The target is a KTSC domain-containing protein from bacteria.

Target sequence: MARKVVAQYAVFHNIGGTSSIIFYYEGGGADSVSDIPYGEAQHIIDLLRNEKPMSYDHSQKRLSTYTPEPVGEGE

Starting antibody Fv, heavy chain (HC) then light chain (LC), each numbered sequentially from 1: VH: EVKLEESGGGLVQPGGSMKLSCAASGFTISEHAVDWVRQSPEKGLEWVAEILPSLAPNAIHYAESVKGRFTVSRDDSKSSVYLQMNSLRAEDTGIYYCSGGNLDYWGQGTLVTVSA VL: QVVLTQSPGIMSASPGEKVTITCSASSSVSYMYWFQQKPGTSPKLWIYSTSNLASGVPARFRGSGSGTSYSLTISRMEAEDAATYYCQQGTLDTITFGGGTKLEIK

Here is the predicted structure of the unmutated complex.
């Protein structure tokens, strides 16, 4: 599968259990990932909230920044 | 290895109905969008419908030309997606593909002919 | 709804010739996708997210553009490049294809 730019995402959390995330792509389509441990889901959501654009490769289950982020200024 | 296989095409009269199937292997269809795309000499490739991953709200979208006549469904336990086509017209004639992984994987297509 | 208009509809090129196929969108889009199809076969994703070559696509292919104007370029035509090429864009609820460009070898 090709790595695609994420346009939107949705998070589903089963209370007492795990999370799932849907990635909706630029150009159409979507993929979902299920059974994500709570802590990992928080990390993924933090990336999606703070980094744009993000890309996702479902065959590798790999989320990445589309452009490398500058090293330096913490906020 | 991802494989998609369409079936259920054939000859049908105008106003008739037909149900197409898309069987997937090597591919967890509940996690992916699956699209129906048709092809004719007159129009080339034409998107028909999309079903999003099972968790998505409002998961099904249709081209305007087929709304109200076509219905997409899935059966994740059979790793299959279906296209129910009703009130068929001559302009619905074509090769129908199912495509997964956001148009990355395509089946071989199944021919639908709507003719009197 | 975004309408994609491909130009030309049909063209021929000799081996070694540079080929450019264009895709115009009726309104601005963020990314363009290209598919190659040979007779009797299914379409294949060829270029994704405007400029990225799909797996196995020869380096002589290039995708470019932004806004309403996109193109697929072959730096040196090969016989195996003869095919129909479709551009495609989409939103979260609608996907559209261009009308196709049939590329023939002379």
């Amino acid at each position: 599968m090709a790595r695609k730019v994420v346009a939107q995402y949705a998070v589903f959390h089963n209370i007492g259990g795990t999370s799932s995330i849907i990635f909706y792509y630029e150009g159409g389509g979507a993929d979902s990932v299920s059974d994500i441990p709570y802590g990992e889901a928080q990390h993924i959501i933090d990336l999606l909230r703070n980094e744009k654009p993000m890309s996702y490769d479902h065959s590798q289950k790999r989320l990445s920044t589309y452009t490398p982020e500058p090293v330096g200024e913490g906020e | 290895e991802v494989k998609l296989e369409e079936s259920g095409g054939g000859l049908v009269q105008p106003g008739g109905s037909m149900k197409l199937s898309c069987a997937a292997s090597g591919f967890t269809i509940s996690e992916h969008a699956v699209d129906w795309v048709r092809q004719s000499p007159e129009k080339g490739l034409e998107w028909v419908a999309e079903i999003l991953p099972s968790l998505a709200p409002n998961a099904i979208h249709y081209a305007e030309s087929v709304k109200g006549r076509f219905t997409v469904s899935r059966d994740d336990s059979k790793s299959s997606v279906y296209l129910q086509m009703n009130s068929l017209r001559a302009e619905d004639t074509g090769i129908y593909y199912c495509s997964g992984g956001n148009l990355d994987y395509w089946g071989q297509g199944t021919l639908v002919t709507v003719s009197a | 709804q975004v309408v994609l208009t491909q130009s030309p509809g049909i063209m021929s090129a000799s081996p070694g010739e540079k080929v450019t196929i264009t895709c115009s969108a009726s309104s601005s889009v963020s990314y363009m996708y290209w598919f190659q199809q040979k007779p009797g076969t299914s379409p294949k994703l060829w270029i994704y997210s405007t400029s990225n070559l799909a797996s196995g696509v020869p380096a002589r292919f290039r995708g470019s553009g932004s806004g309403t104007s996109y193109s697929l370029t072959i730096s040196r035509m090969e016989a195996e490049d003869a095919a129909t090429y479709y551009c495609q864009q989409g939103t979260l609820d609608t996907i559209t294809f261009g009308g196709g460009t049939k590329l023939e070898i002379k």

Every structure and binding outcome here is a model prediction, so experiments might show something different.

## Round 1: LC 30, 48 and 90

The mutations are LC p.Ser30Ala + p.Tyr48Asn + p.Gly90Phe. In the parent, here the starting design, LC Ser30 grazes target Glu26, LC Tyr48 lies against Ala2, and LC Gly90 pairs backbone-to-backbone with Gly27.

Predicted binding is strongly reduced, so the parent stays. The model finds no reliable placement for the variant, leaving no new contacts to read. Asn48 probably makes a poorer partner for Ala2 than an aromatic ring, but the three effects can't be separated.

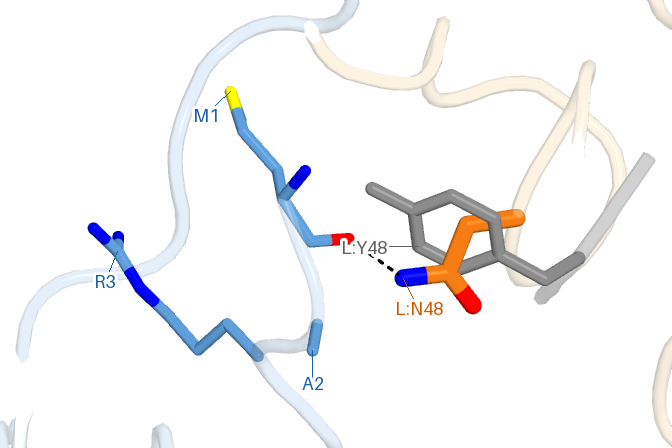
LC p.Tyr48Asn near target Met1, Ala2 and Arg3, with the old side chain gray, the new one orange and the target's residues blue. Here and below, any dashes link polar atoms that lie close in one sampled model; the discussion ignores those that don't recur across predictions.

## Round 2: HC 33, 56, 102 and 105

This round combines HC p.Ala33Ser + p.Ala56Leu + p.Asn102Tyr + p.Tyr105Val. HC Ala33 pairs with the backbone of target Ala30 and touches Gly29. HC Ala56 lightly meets Ile22 and Tyr24. HC Asn102 hydrogen-bonds to Asp31 and the backbone of Ala30 and contacts Lys4, Tyr25 and Gly29, while HC Tyr105 reaches Met1.

Predicted binding is reduced and the parent is kept. Again the variant's pose is too uncertain to interpret. A large aromatic at 102 may be a poor substitute for a compact amide that bonds to Asp31, though any of the four could contribute.

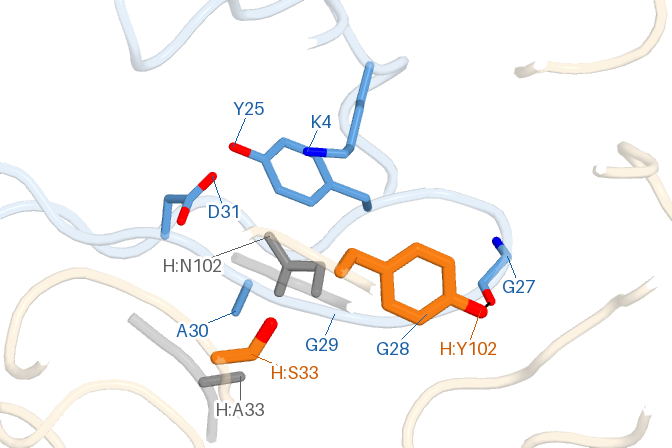
HC p.Asn102Tyr and p.Ala33Ser near target Lys4, Tyr25, Gly29, Ala30 and Asp31.

## Round 3: HC 27, 32 and 56

Here the set is HC p.Phe27Met + p.His32Tyr + p.Ala56Arg. HC Phe27 has no steady target contact. HC His32 hydrogen-bonds to target Asp31 and touches Met1 and His58, and HC Ala56 only brushes Ile22 and Tyr24.

Predicted binding is unchanged, and none of the mutations is carried forward. Tyr32 keeps His58 and touches Asp31 but loses the hydrogen bond. Arg56 gains contact with Phe12 and Ile22 and a hydrogen bond to Tyr24. Meanwhile, HC Asn102 loses its bonds to Ala30 and Asp31, so gains and losses may roughly cancel.

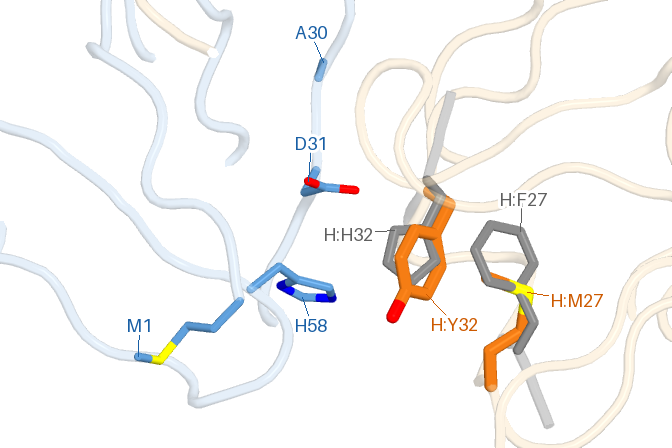
HC p.His32Tyr and p.Phe27Met near target Met1, Ala30, Asp31 and His58.

## Round 4: HC 33, 50 and 55, LC 31

The mutations are HC p.Ala33Arg + p.Glu50Thr + p.Leu55Met and LC p.Tyr31Asn. HC Ala33 sits by target Gly29 and Ala30, HC Glu50 grazes Gly29, HC Leu55 covers Ile22, and LC Tyr31 rests on Val5 and Glu26.

Predicted binding falls strongly, and the parent remains. No dependable pose emerges. Arg33 puts a long, charged side chain where a small one fits, a plausible cause among four candidates.

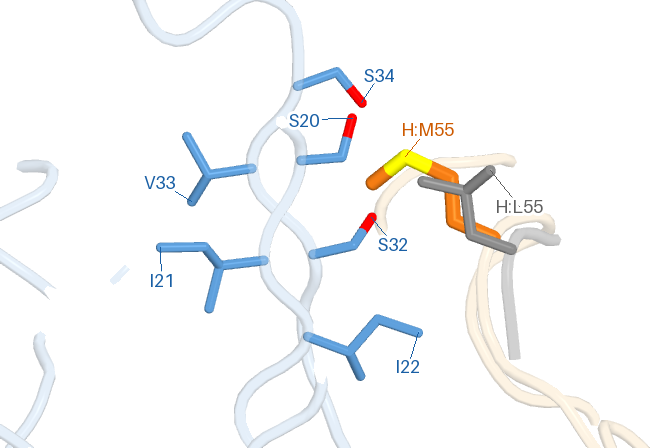
HC p.Leu55Met, laid onto the earlier design's pose, near target Ser20, Ile22, Ser32 and Ser34.

## Round 5: HC 33, LC 30 and 90

Next come HC p.Ala33Thr and LC p.Ser30Lys + p.Gly90Gln. The old residues are familiar: HC Ala33 pairs with target Ala30, LC Ser30 grazes Glu26, and LC Gly90 pairs with Gly27.

Predicted binding is improved, and all three mutations enter the parent. Thr33 keeps the backbone pairing and adds a side-chain hydrogen bond to the backbone of Ala30. Lys30 forms a salt bridge with Glu26, and Gln90 gives up the Gly27 pairing but contacts Gly28. Opposite charges at Lys30 and Glu26 likely help, although the gain belongs to the trio.

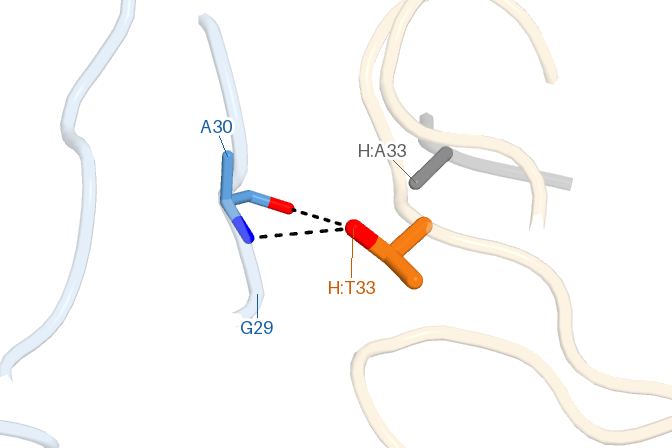
HC p.Ala33Thr near target Gly29 and Ala30.

## Round 6: HC 104, LC 31 and 48

This set is HC p.Asp104Glu and LC p.Tyr31Leu + p.Tyr48Trp. In the new parent, HC Asp104 hydrogen-bonds to target His58, LC Tyr31 hydrogen-bonds to Glu26, and LC Tyr48 covers Met1, Ala2 and Arg3.

Predicted binding is reduced, so nothing is carried forward. Glu104 loses His58 and only skims Met1 and Ala2. Leu31 still touches Glu26 without the hydrogen bond, and Trp48 holds Ala2 and Arg3. The longer acid's loss of His58 is a likely contributor.

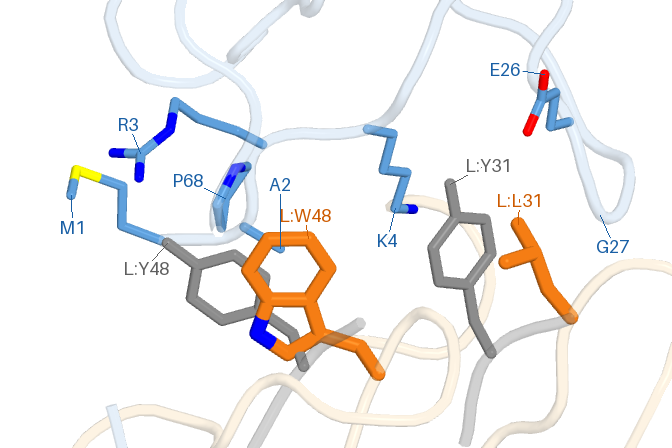
LC p.Tyr48Trp and p.Tyr31Leu near target Met1, Ala2, Arg3 and Glu26.

## Round 7: HC 31, 52 and 101, LC 48

The mutations are HC p.Glu31Arg + p.Leu52Gly + p.Gly101Asn and LC p.Tyr48Leu. HC Glu31 makes a salt bridge with target Lys61 and bonds to Ser32 and Ser34. HC Leu52 meets Tyr24 and Ala30, the backbone of HC Gly101 bonds to His58, and LC Tyr48 covers Met1, Ala2 and Arg3.

Predicted binding is strongly reduced and the parent holds. The new pose can't be trusted in detail. Arg31 would set positive charge against Lys61, a probable problem, but not necessarily the only one.

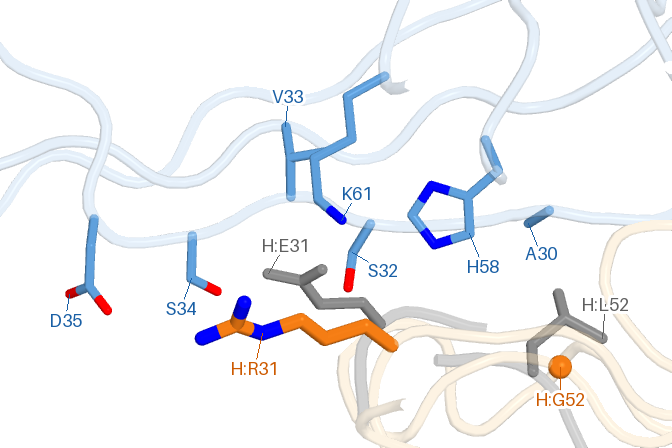
HC p.Glu31Arg and p.Leu52Gly near target Ala30, Ser32, Ser34, His58 and Lys61.

## Round 8: HC 52 and 104, LC 52

Now HC p.Leu52Tyr + p.Asp104Ala join LC p.Asn52Pro. HC Leu52 touches target Tyr24 and Ala30, HC Asp104 bonds to His58, and LC Asn52 barely reaches Arg3.

Predicted binding is reduced, and the parent stays. HC Tyr52 actually gains contact with Gly29 and a side-chain hydrogen bond to its backbone. Ala104 and LC Pro52 have no steady contacts. Removing the acid that bonds to His58 may explain much of the loss.

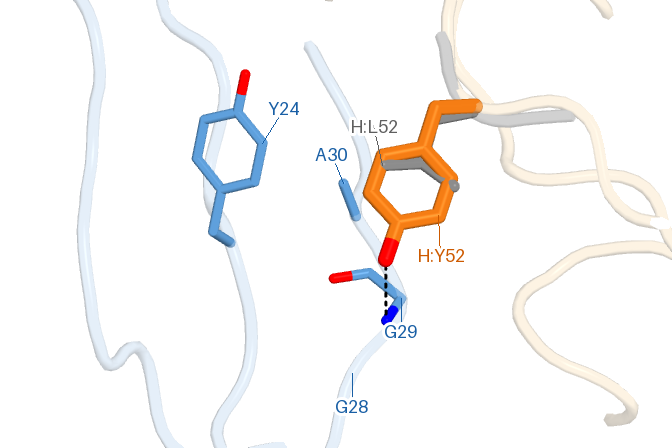
HC p.Leu52Tyr near target Tyr24, Gly28, Gly29 and Ala30.

## Round 9: HC 52, LC 52

HC p.Leu52Tyr returns, this time with LC p.Asn52Phe. The old contacts are as before: HC Leu52 on target Tyr24 and Ala30, LC Asn52 just grazing Arg3.

Predicted binding is improved, and both mutations join the parent. HC Tyr52 makes the same contacts as in round 8, which suggests that its companions there did the damage. LC Phe52 now covers Tyr66 and Pro68. The added aromatic surface on both chains is a reasonable explanation.

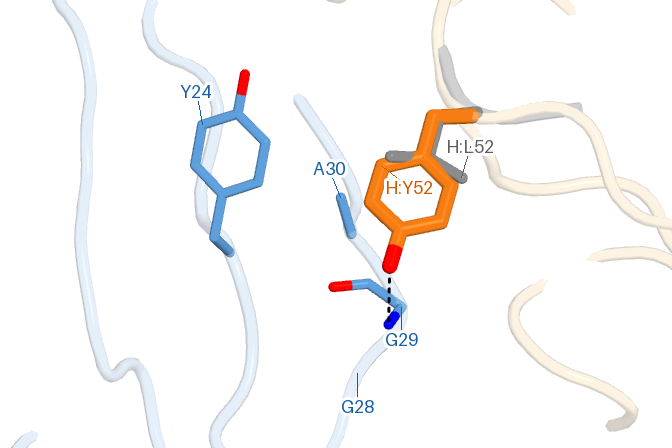
HC p.Leu52Tyr near target Tyr24, Gly28, Gly29 and Ala30.

## Round 10: HC 31 and 52, LC 52 and 90

The combination is HC p.Glu31Asp + p.Tyr52Leu and LC p.Phe52Asn + p.Gln90Gly; the last three restore starting residues. HC Glu31 bridges to target Lys61 and bonds to Ser32 and Ser34. HC Tyr52 engages Tyr24, Gly29 and Ala30, LC Phe52 covers Tyr66 and Pro68, and LC Gln90 touches Gly28.

Predicted binding is reduced, with no change to the parent. Asp31 keeps Ser32 and Ser34 but loses Lys61. HC Leu52 and LC Gly90 make only slight contacts, while LC Asn52 hydrogen-bonds to Tyr66. Lost aromatic surface is the likeliest reason.

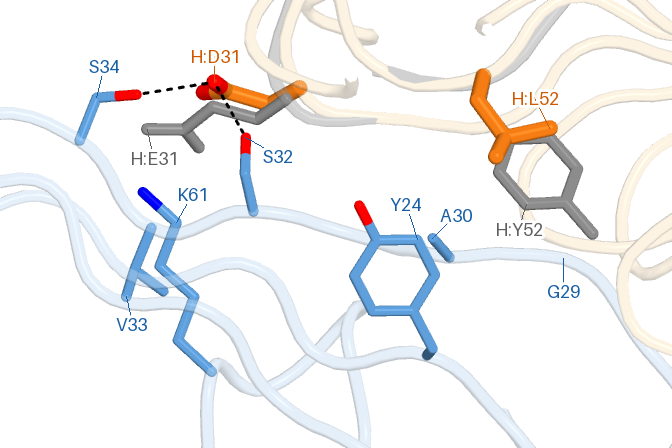
HC p.Glu31Asp and p.Tyr52Leu near target Tyr24, Gly29, Ala30, Ser32, Ser34 and Lys61.

## Round 11: HC 31, LC 48

Only HC p.Glu31Asp and LC p.Tyr48Leu are tried. HC Glu31 bonds to target Ser32 and Ser34 and bridges to Lys61; LC Tyr48 covers Met1, Ala2 and Arg3.

Predicted binding is unchanged, and the parent is retained. Asp31 keeps its bonds to Ser32 and Ser34 without the salt bridge, and Leu48 still covers Met1 and Ala2. Retained acidity at 31 and a nonpolar side chain at 48 may be enough.

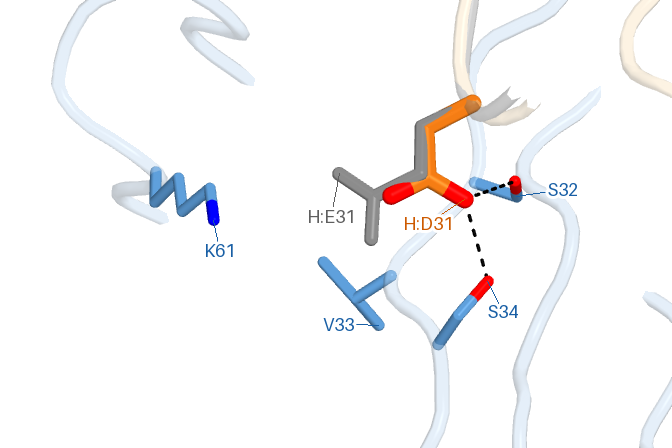
HC p.Glu31Asp near target Ser32, Val33, Ser34 and Lys61.

## Round 12: HC 55, LC 33 and 49

The mutations are HC p.Leu55Val and LC p.Tyr33Asn + p.Ser49Lys. HC Leu55 covers target Phe12 and Ile22, LC Tyr33 skims Lys4, and LC Ser49 bonds to the backbone of Arg3 and touches Pro68.

Predicted binding is strongly reduced, so the parent is untouched. Val55 keeps both contacts, Asn33 has none that hold, and Lys49 loses Arg3 and Pro68. LC Leu92 also loses its backbone pairing with Gly27. Adding positive charge near Arg3 is a plausible fault.

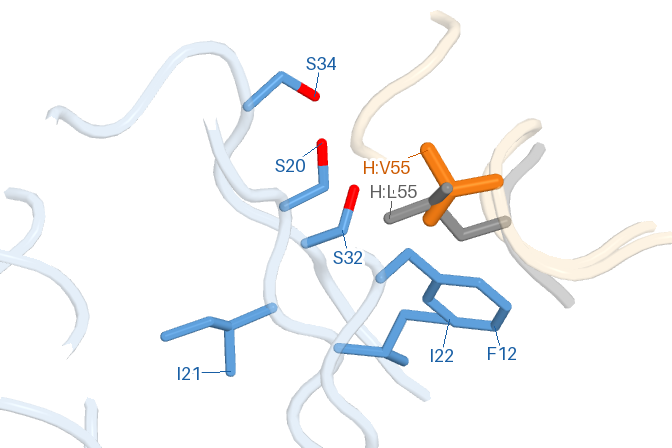
HC p.Leu55Val near target Phe12, Ser20, Ile22, Ser32 and Ser34.

## Round 13: HC 102, LC 33 and 91

This round tries HC p.Asn102Gln with LC p.Tyr33Leu + p.Thr91Pro. HC Asn102 bonds to target Asp31 and the backbone of Ala30 and touches Tyr25. LC Tyr33 and Thr91 make slight contacts with Lys4 and Gly27.

Predicted binding is reduced; the parent stands. Gln102 keeps Ala30 and Tyr25 and adds Lys4, but loses Asp31. Leu33 has no steady contact, and Pro91 pairs with Gly28 while neighboring LC Leu92 loses Gly27. The missing bond to Asp31 probably matters.

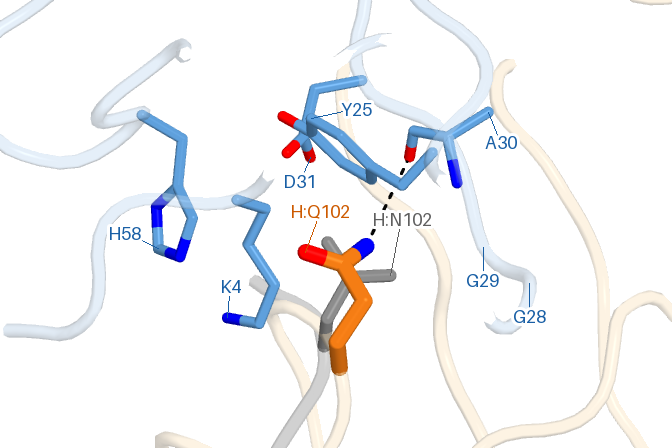
HC p.Asn102Gln near target Lys4, Tyr25, Ala30 and Asp31.

## Round 14: HC 33, 53 and 55, LC 51

Here are HC p.Thr33Ser + p.Pro53Gly + p.Leu55Gln and LC p.Ser51Lys. HC Thr33 bonds twice to target Ala30, HC Pro53 touches Ile22, Ala30, Asp31 and Ser32, HC Leu55 covers Phe12 and Ile22, and LC Ser51 bonds to the backbone of Glu69.

Predicted binding is strongly reduced, and the parent carries on. Ser33 keeps only the side-chain bond, Gly53 loses its contacts, Gln55 moves to Ser20, and Lys51 touches Pro70. Polar Gln55 is probably a poor match for Phe12 and Ile22.

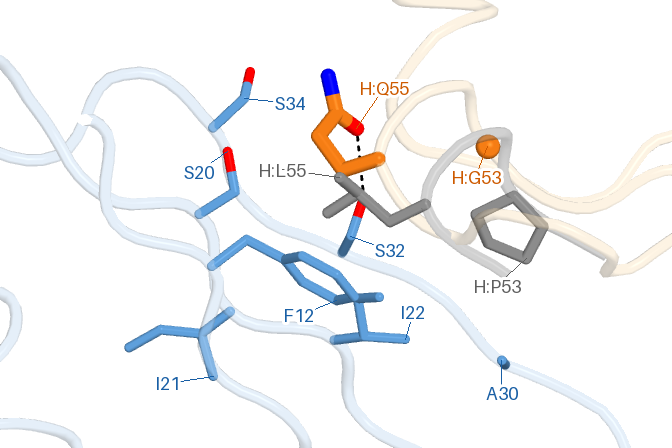
HC p.Leu55Gln and p.Pro53Gly near target Phe12, Ser20, Ile22, Ala30 and Ser32.

## Round 15: HC 52 and 105, LC 31 and 91

The set is HC p.Tyr52Phe + p.Tyr105Phe and LC p.Tyr31Thr + p.Thr91Leu. HC Tyr52 contacts target Tyr24, Gly29 and Ala30 and bonds to the backbone of Gly29. HC Tyr105 touches His58, LC Tyr31 bonds to Glu26, and LC Thr91 grazes Gly27.

Predicted binding is strongly reduced, leaving the parent in place. The model offers no trustworthy pose. Phe52 lacks the hydroxyl needed for the Gly29 bond, one likely factor among several.

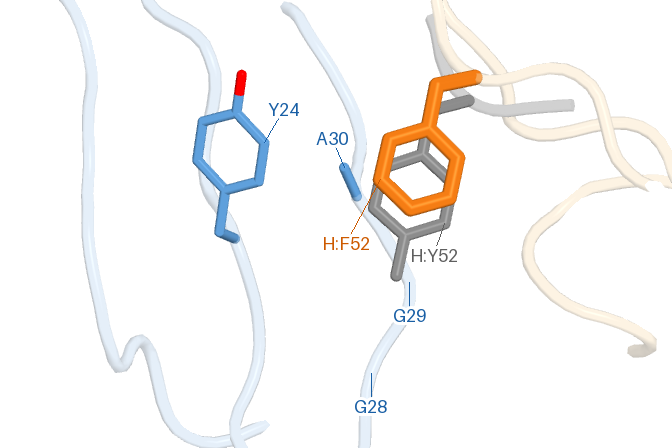
HC p.Tyr52Phe near target Tyr24, Gly28, Gly29 and Ala30.

## Round 16: HC 31, LC 48, 92 and 93

HC p.Glu31Asp and LC p.Tyr48Leu reappear with LC p.Leu92Arg + p.Asp93Ser. HC Glu31 and LC Tyr48 have their round 11 contacts. LC Leu92 pairs with the backbone of target Gly27, and LC Asp93 has no steady contact.

Predicted binding is improved, and all four mutations enter the parent. Arg92 keeps the Gly27 pairing and Ser93 adds another. Asp31 still bonds to Ser32 and Ser34, and Leu48 touches Ala2. Since the first two mutations changed nothing by themselves, the gain seems to depend on the 92/93 pair, perhaps through the extra backbone bond. Arg92's own side chain shows no contact that explains a benefit.

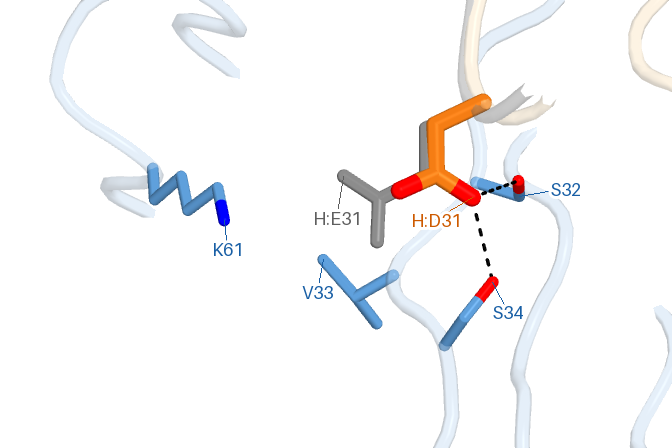
HC p.Glu31Asp near target Ser32, Val33, Ser34 and Lys61.

## The final design

The parent after round 16 is the best design overall, with predicted binding strongly improved over the start.

Final sequence: VH: EVKLEESGGGLVQPGGSMKLSCAASGFTISDHTVDWVRQSPEKGLEWVAEIYPSLAPNAIHYAESVKGRFTVSRDDSKSSVYLQMNSLRAEDTGIYYCSGGNLDYWGQGTLVTVSA VL: QVVLTQSPGIMSASPGEKVTITCSASSSVKYMYWFQQKPGTSPKLWILSTSFLASGVPARFRGSGSGTSYSLTISRMEAEDAATYYCQQQTRSTITFGGGTKLEIK

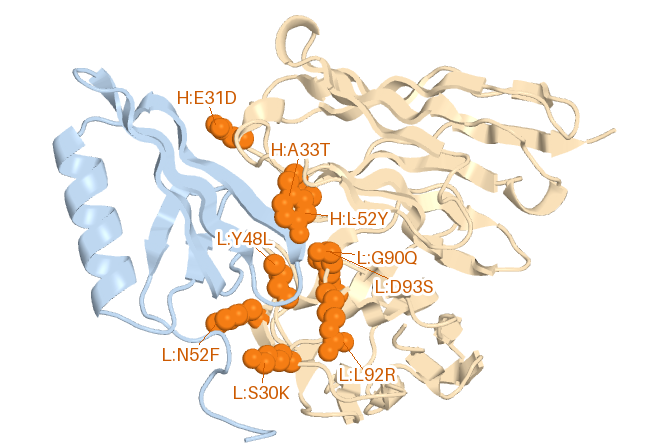
The whole final complex, with the target pale blue, the binder pale orange and the side chains that differ from the start shown as orange spheres.

## What this target wants from a binder

On the heavy chain, the predictions favor an acid at 31 facing target Ser32 and Ser34, where Asp and Glu look interchangeable. They favor Thr at 33 against Ala30, and Tyr at 52, whose ring covers Tyr24 and whose side chain bonds to Gly29. Pro53 and a nonpolar Leu55 serve the neighboring surface, including Ile22. Asn102 suits Asp31 and Ala30, and Asp104 suits His58; every tested replacement of either appears in a weaker set.

On the light chain, they favor Lys30 for Glu26, Phe52 for Tyr66 and Pro68, and backbone pairing with Gly27 from 92 and 93. Position 48 accepts Leu as well as Tyr. Tyr31 is best left alone, as all its replacements sit in weaker sets.

The predictions advise against positive charge at HC 31, near Lys61, or at LC 49, near Arg3, and against a bulky charged residue at HC 33 or a polar one at HC 55. These warnings come from combined mutations, so each is a lead to test singly, not a settled rule.